User: The target is an HD domain-containing phosphohydrolase from Paenibacillus: MAEYSVIIGQLAGLSGKTLDNLRKSALLHDIGKIGVRDSVLFKDGKLTDEEFDQIKSHPVQGENILRQIEPAEKMAPYLSGVRSHHERYDGKGYPDGLAGLSIPLYGRIIAVADAYDAMTSDRPYRKGMDHDRALDILEQGKGSQWDPEFAGLFLSYLGNGKEYKVNIEEARNKSEDHVLA

The starting minibinder is: MKRRIIFNVYRILDRLLEFIKEKPDDEEEEEVERLEKLVEKAKEGKLNKKEIKKLVIAIVKIWFEFDD

Predicted complex (target, then binder):
């Protein structure tokens, strides 16, 4: 997952310290999941809305954990990616409901990389989806769920644009936005 | 049997410990071994949430000390 974030950053022209800060932020983005109750984090099957709300706390919890590391200035460059990686470009994400370019740079990049990794990786409660279906979902969410520049760069890197013939029922049934957390 | 929490969170810790071990080693070798044993205990479900949080903080702190 951090590798995907670095690829997107490189394609977007990031280099040097900015790219290294992105890599570190991406490595740490989910660390706040230790703050989610085990009964929710390990549940087999579908989460209730209340259980999903508890998982939605992990960006803030991750930020809070990293802020405990002194000196605080050393951690500051990585916090925005950790906090904001579940913001949606359309403003319907969490924790702050930021929209568009108000979402911190690292949050916008990590969101794309994390979504693809989560869709294509096997999880204890479901198998990962195939590459072509993940690309179609990413294309469909470009400009709404995800930053259109970074999603577009990543789609081009993966070697394929959206296939509009992908089964809409499968894409709808495989909406993972509340589980990708 | 592994606890299911291990798949997501402890993958992060394993990655960080790998990065730490790749650096020139004059960090306390005993402390790195201690942290590795604690991660294994956490994977076995033998640590509570407070202990896991302290473990995470300790590993991230060391990683940032060597990564500048």
């Amino acid at each position: 997952m951090a590798e995907y974030s670095v690829i997107i950053g490189q394609l977007a022209g990031l280099s040097g310290k900015t790219l290294d800060n992105l890599r570190k932020s991406a490595l740490l983005h989910d660390i706040g999941k230790i703050g989610v109750r085990d009964s929710v984090l390990f549940k087999d099957g579908k989460l209730t809305d209340e259980e999903f709300d508890q998982i939605k706390s992990h960006p803030v919890q991750g930020e809070n954990i990293l802020r405990q590391i002194e000196p605080a200035e050393k951690m500051a460059p990585y916090l925005s990616g950790v906090r904001s990686h579940h913001e949606r470009y359309d403003g319907k994400g969490y924790p702050d409901g930021l929209a568009g370019l108000s979402i911190p740079l690292y949050g916008r990049i990590i969101a794309v990389a994390d979504a693809y990794d989560a869709m294509t990786s096997d999880r204890p409660y479901r198998k990962g989806m195939d590459h072509d279906r993940a690309l179609d979902i990413l294309e469909q969410g470009k400009g709404s769920q995800w930053d259109p520049e970074f999603a577009g760069l990543f789609l081009s890197y993966l070697g394929n644009g959206k296939e509009y013939k992908v089964n809409i029922e499968e894409a709808r049934n495989k909406s993972e936005d509340h589980v990708l957390a | 049997m592994k606890r299911r929490i291990i798949f997501n969170v402890y993958r992060i810790l394993d990655r960080l410990l790998e990065f730490i071990k790749e650096k020139p080693d004059d960090e306390e070798e005993e402390e790195v071994e201690r942290l590795e044993k604690l991660v294994e205990k956490a994977k076995e479900g033998k640590l509570n949430k407070k202990e896991i949080k302290k473990l995470v903080i300790a590993i991230v702190k060391i990683w940032f000390e060597f990564d500048d």

Where do they meet?

Model: Binder helices 1 and 3 cover a largely helical site. Target L27, L28, I31, I34, I69 and M75 offer hydrophobic surface near the charged K24, D30 and D38, while L41 and F42 meet the binder's N-terminal loop. Every structure and binding effect here is computed, not measured.

User: What do L16F and K61L do to the binder?

Model: Binder L16 grazes target L28, and K61 rests on target I69. The pair ranks worse. F16 finds no steady partner, L61 touches target I69 and K74, and the pose shifts, pulling binder W63 off target K24 and L28. Either substitution could be responsible.

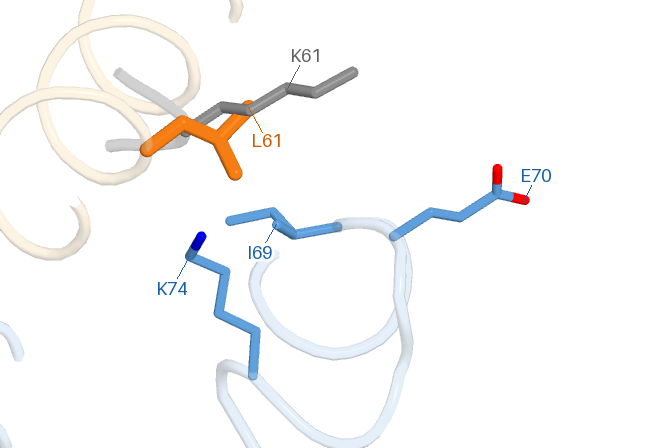
K61L beside target I69, E70 and K74, with the old side chain gray, the new one orange and target residues blue. Throughout, dashed lines are the polar contacts of just the one model drawn; the description keeps to bonds found in a majority of the models.

User: And I6S with F7V?

Model: Binder I6 has no stable contact, and F7 only brushes target R123 and P124. This design ranks better and becomes the baseline. S6 meets target F42, V7 settles on target P124, and binder R15 gains a hydrogen bond to the backbone of target L27. The smaller side chains may let helix 1 seat more closely.

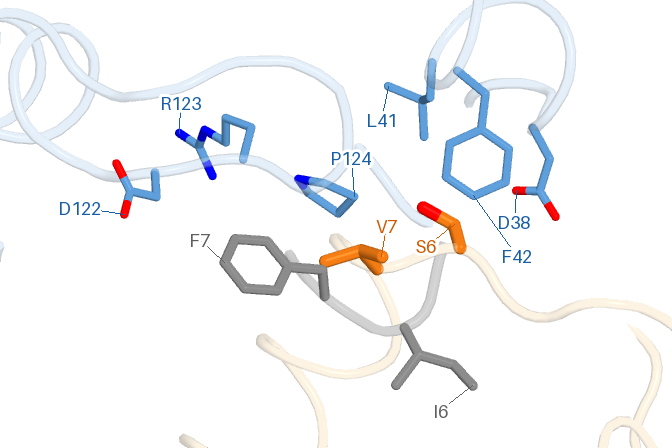
F7V and I6S near target L41, F42, R123 and P124.

User: What about W63M?

Model: Binder W63 lies against target K24, L27 and L28. Methionine ranks better and is carried forward. It keeps L27 and L28, and binder L16 now reaches L27 too. A flexible chain probably fits this hydrophobic patch more easily than a rigid indole.

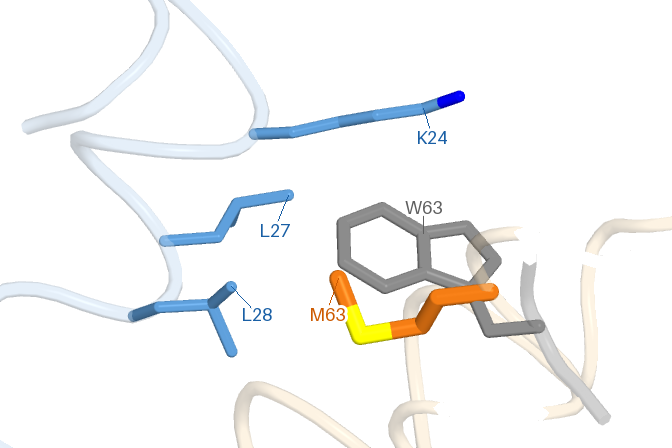
W63M with target K24, L27 and L28.

User: How do S6V and V60Y fare?

Model: In the baseline, binder S6 touches target L41 and F42, and V60 touches target I69. The result ranks far worse, with no reliable binding mode predicted. Tyrosine may crowd the interface, but its effect cannot be separated from that of S6V.

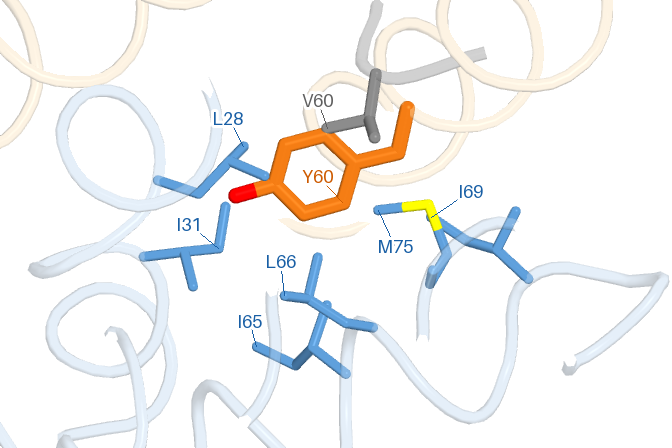
V60Y among target L28, I31, L66, I69 and M75.

User: Suppose S6A comes with F19M?

Model: Binder S6 sits by target L41 and F42, and F19 covers target R23 and L27. Together they rank far worse. A6 makes only glancing contacts, M19 keeps just L27, and binder R15 loses its hydrogen bond and its salt bridge to target D30. Helix 1 seems to loosen.

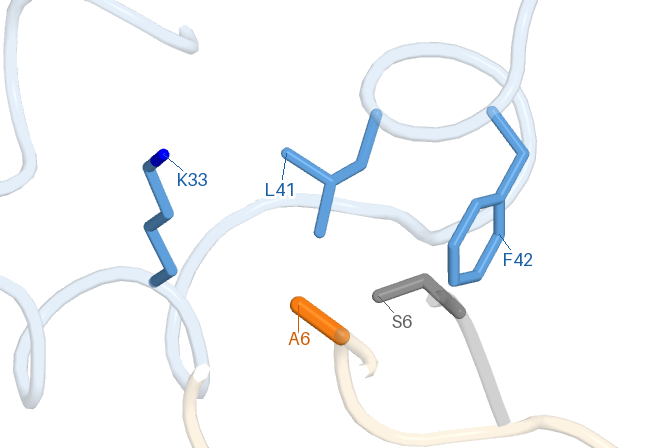
S6A near target K33, L41 and F42.

User: What happens with I52T?

Model: Binder I52 leans on target I34 in the baseline. The substitution ranks worse. Threonine holds no steady contact, probably being too short and polar to cover that isoleucine.

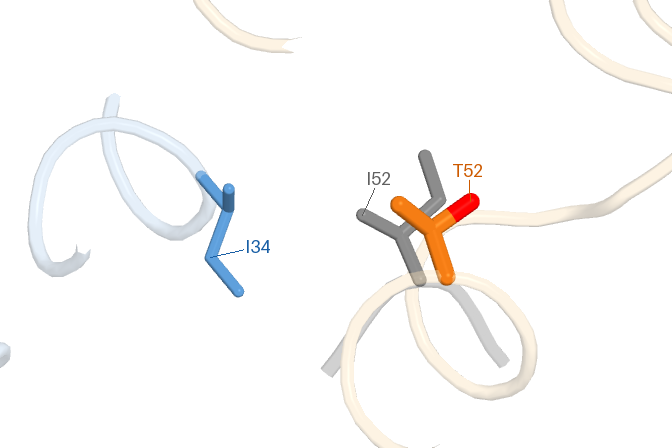
I52T beside target I34.

User: And L16M plus I57S?

Model: Binder L16 contacts target L27 and L28, while I57 spans target I65, Q68 and I69. This round ranks far worse and yields no trustworthy pose. Serine may leave those isoleucines uncovered, though L16M could also contribute.

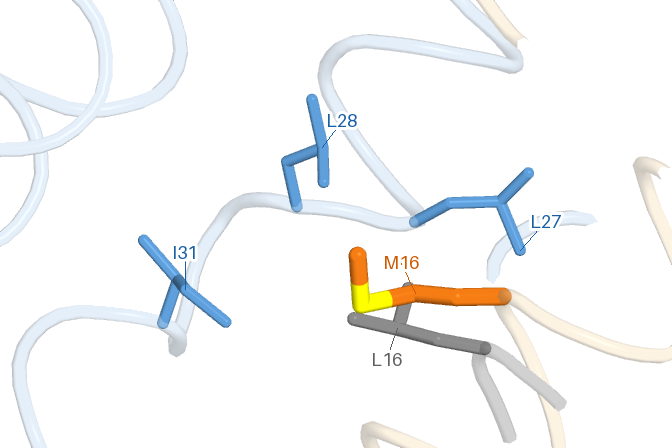
L16M with target L27, L28 and I31.

User: What about V60W with M63G?

Model: Binder V60 meets target I69, and M63 meets target L27 and L28. The combination ranks far worse, and the binder cannot be placed with confidence. Tryptophan adds considerable bulk, while glycine removes a side chain and tends to destabilize helices; either might explain it.

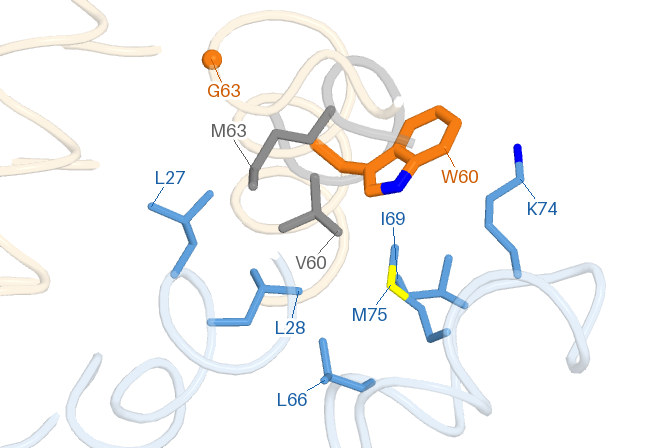
V60W and M63G among target L27, L28, L66, I69 and M75.

User: And I52F with V60A?

Model: Binder I52 and V60 rest on target I34 and I69, respectively. Against the baseline, this ranks far worse. F52 retains I34, but A60 scarcely reaches target L66 and I69, and the pose moves, costing binder R15 its contacts with target L27. Extra bulk at one position and a gap at the other may tilt the binder.

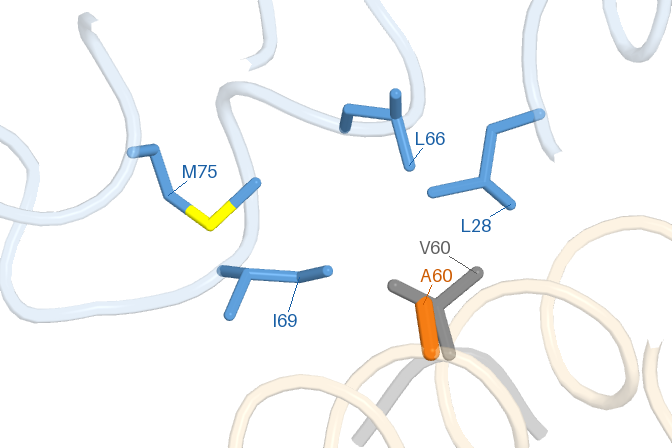
V60A near target L28, L66, I69 and M75.

User: How about K49E and K61N?

Model: Binder K49 hydrogen-bonds to the backbone of target I34 and V36 and forms a salt bridge with target D38; K61 lies on target I69. The design ranks far worse. N61 gains a hydrogen bond to target K74, but E49 loses the lysine's polar contacts. A negative charge plausibly suits neither backbone carbonyls nor D38, although this round does not isolate it.

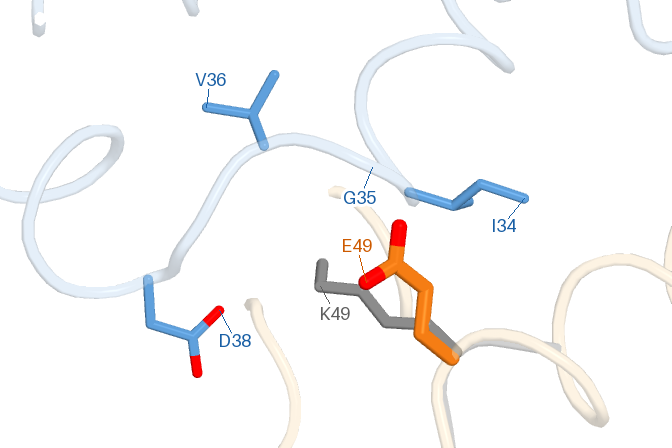
K49E with target I34, G35, V36 and D38.

User: What does R4Y do?

Model: Binder R4 just skims target F42. Tyrosine ranks about the same, so the baseline stands. The ring does pack against F42, but this loop contact apparently adds little.

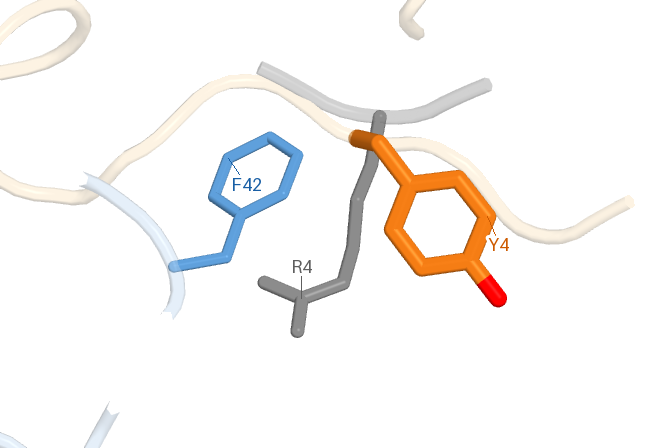
R4Y beside target F42.

User: And R15I with F64Y?

Model: Binder R15 packs against target L27, bonds to its backbone and pairs with target D30. Binder F64 nestles among target K24, L28, M75 and Y78. The pair ranks far worse, leaving no dependable pose. Isoleucine cannot make arginine's polar bonds, and tyrosine may push a hydroxyl into hydrophobic surroundings; their shares are unknown.

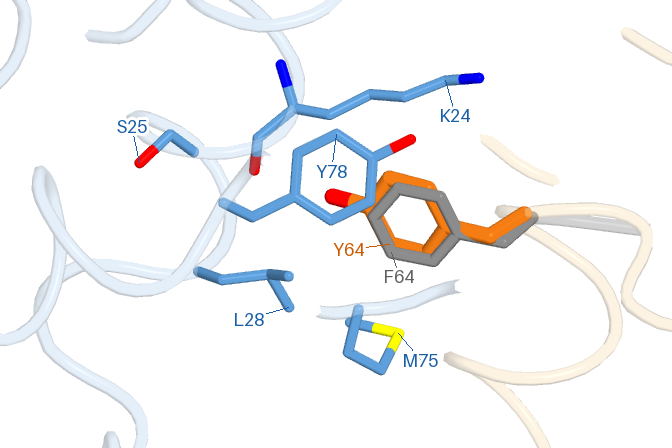
F64Y among target K24, S25, L28, M75 and Y78.

User: What about I12D and F64L?

Model: Binder I12 covers target D30 and I31, and F64 contacts target K24, L28, M75 and Y78. This one ranks worse. L64 touches target K74, M75 and Y78, while D12 sits close to the like-charged D30, and the pose shifts. Repulsion is a likely cause, though F64L is not tested alone.

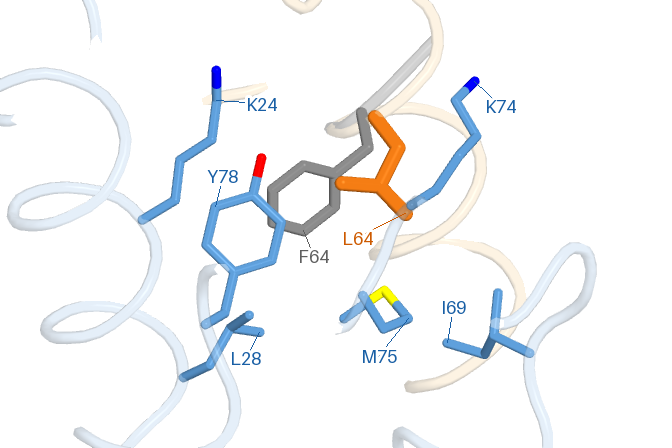
F64L with target K24, L28, K74, M75 and Y78.

User: How do V9Y and I57M compare?

Model: Binder V9 touches target I34, and I57 touches target I65, Q68 and I69. The ranking is essentially unchanged, and neither is kept. Y9 adds target L41, F42 and a hydrogen bond to D38, but M57 drops I65, and a shifted pose separates binder R15 from target L27. Gains and losses may cancel.

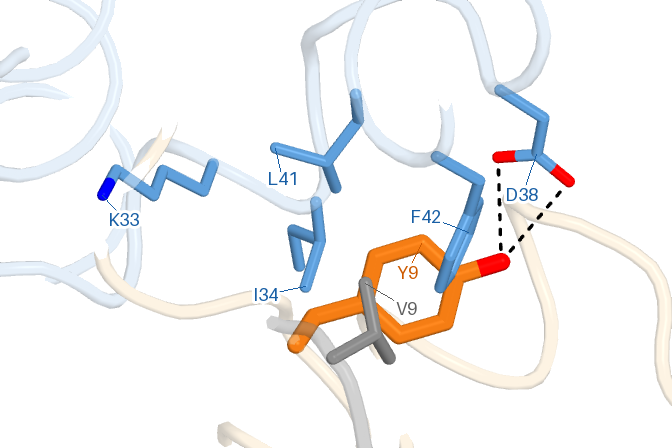
V9Y near target I34, D38, L41 and F42.

User: And I57K with F64V?

Model: Binder I57 lies across target I65, Q68 and I69, and F64 across target K24, L28, M75 and Y78. The pair ranks better and becomes the baseline. K57 keeps both isoleucines and hydrogen-bonds to Q68, V64 retains M75 and Y78, and binder K61 bonds to the backbone of target E70. Lysine's hydrocarbon stem and polar tip seem to suit this mixed surface, but the credit cannot be divided.

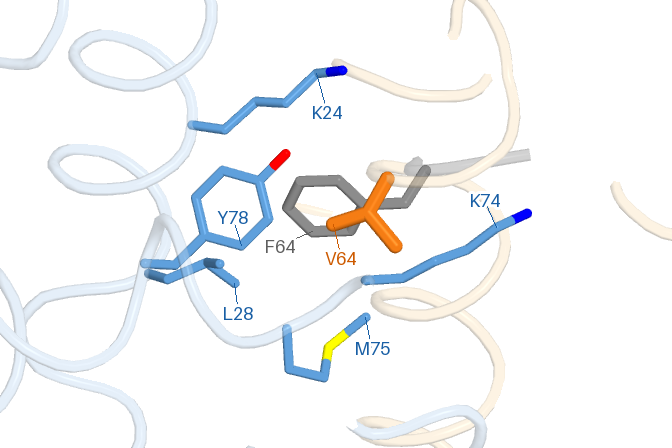
F64V with target K24, L28, M75 and Y78.

User: Which design is best overall?

Model: The one carrying I6S, F7V, I57K, W63M and F64V, which ranks far better than the start and has a confidently predicted interface: MKRRISVNVYRILDRLLEFIKEKPDDEEEEEVERLEKLVEKAKEGKLNKKEIKKLVKAIVKIMVEFDD

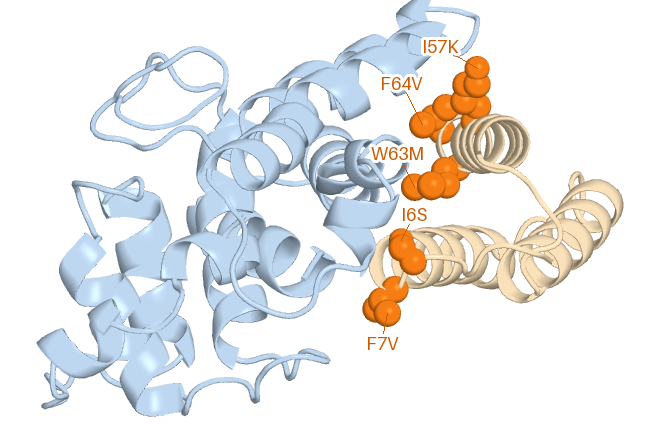
The final complex, with the target pale blue, the binder pale orange and changed side chains as orange spheres.

User: So what does this target want from a binder?

Model: The predictions favor hydrophobic side chains at binder positions 12, 16, 19, 52, 60, 63 and 64, covering target L27, L28, I31, I34, I69, M75 and Y78. Methionine beats tryptophan at 63, and isoleucine beats threonine at 52.

The other preferences are less certain, since they come from paired substitutions. The best design has binder R15 and K49 facing target D30 and D38, K57 reaching target Q68, and compact S6, V7 and V64. The predictions argue against acidic residues at binder 12 or 49, stripping back the side chains at 57 or 63, and making V60 much larger or smaller.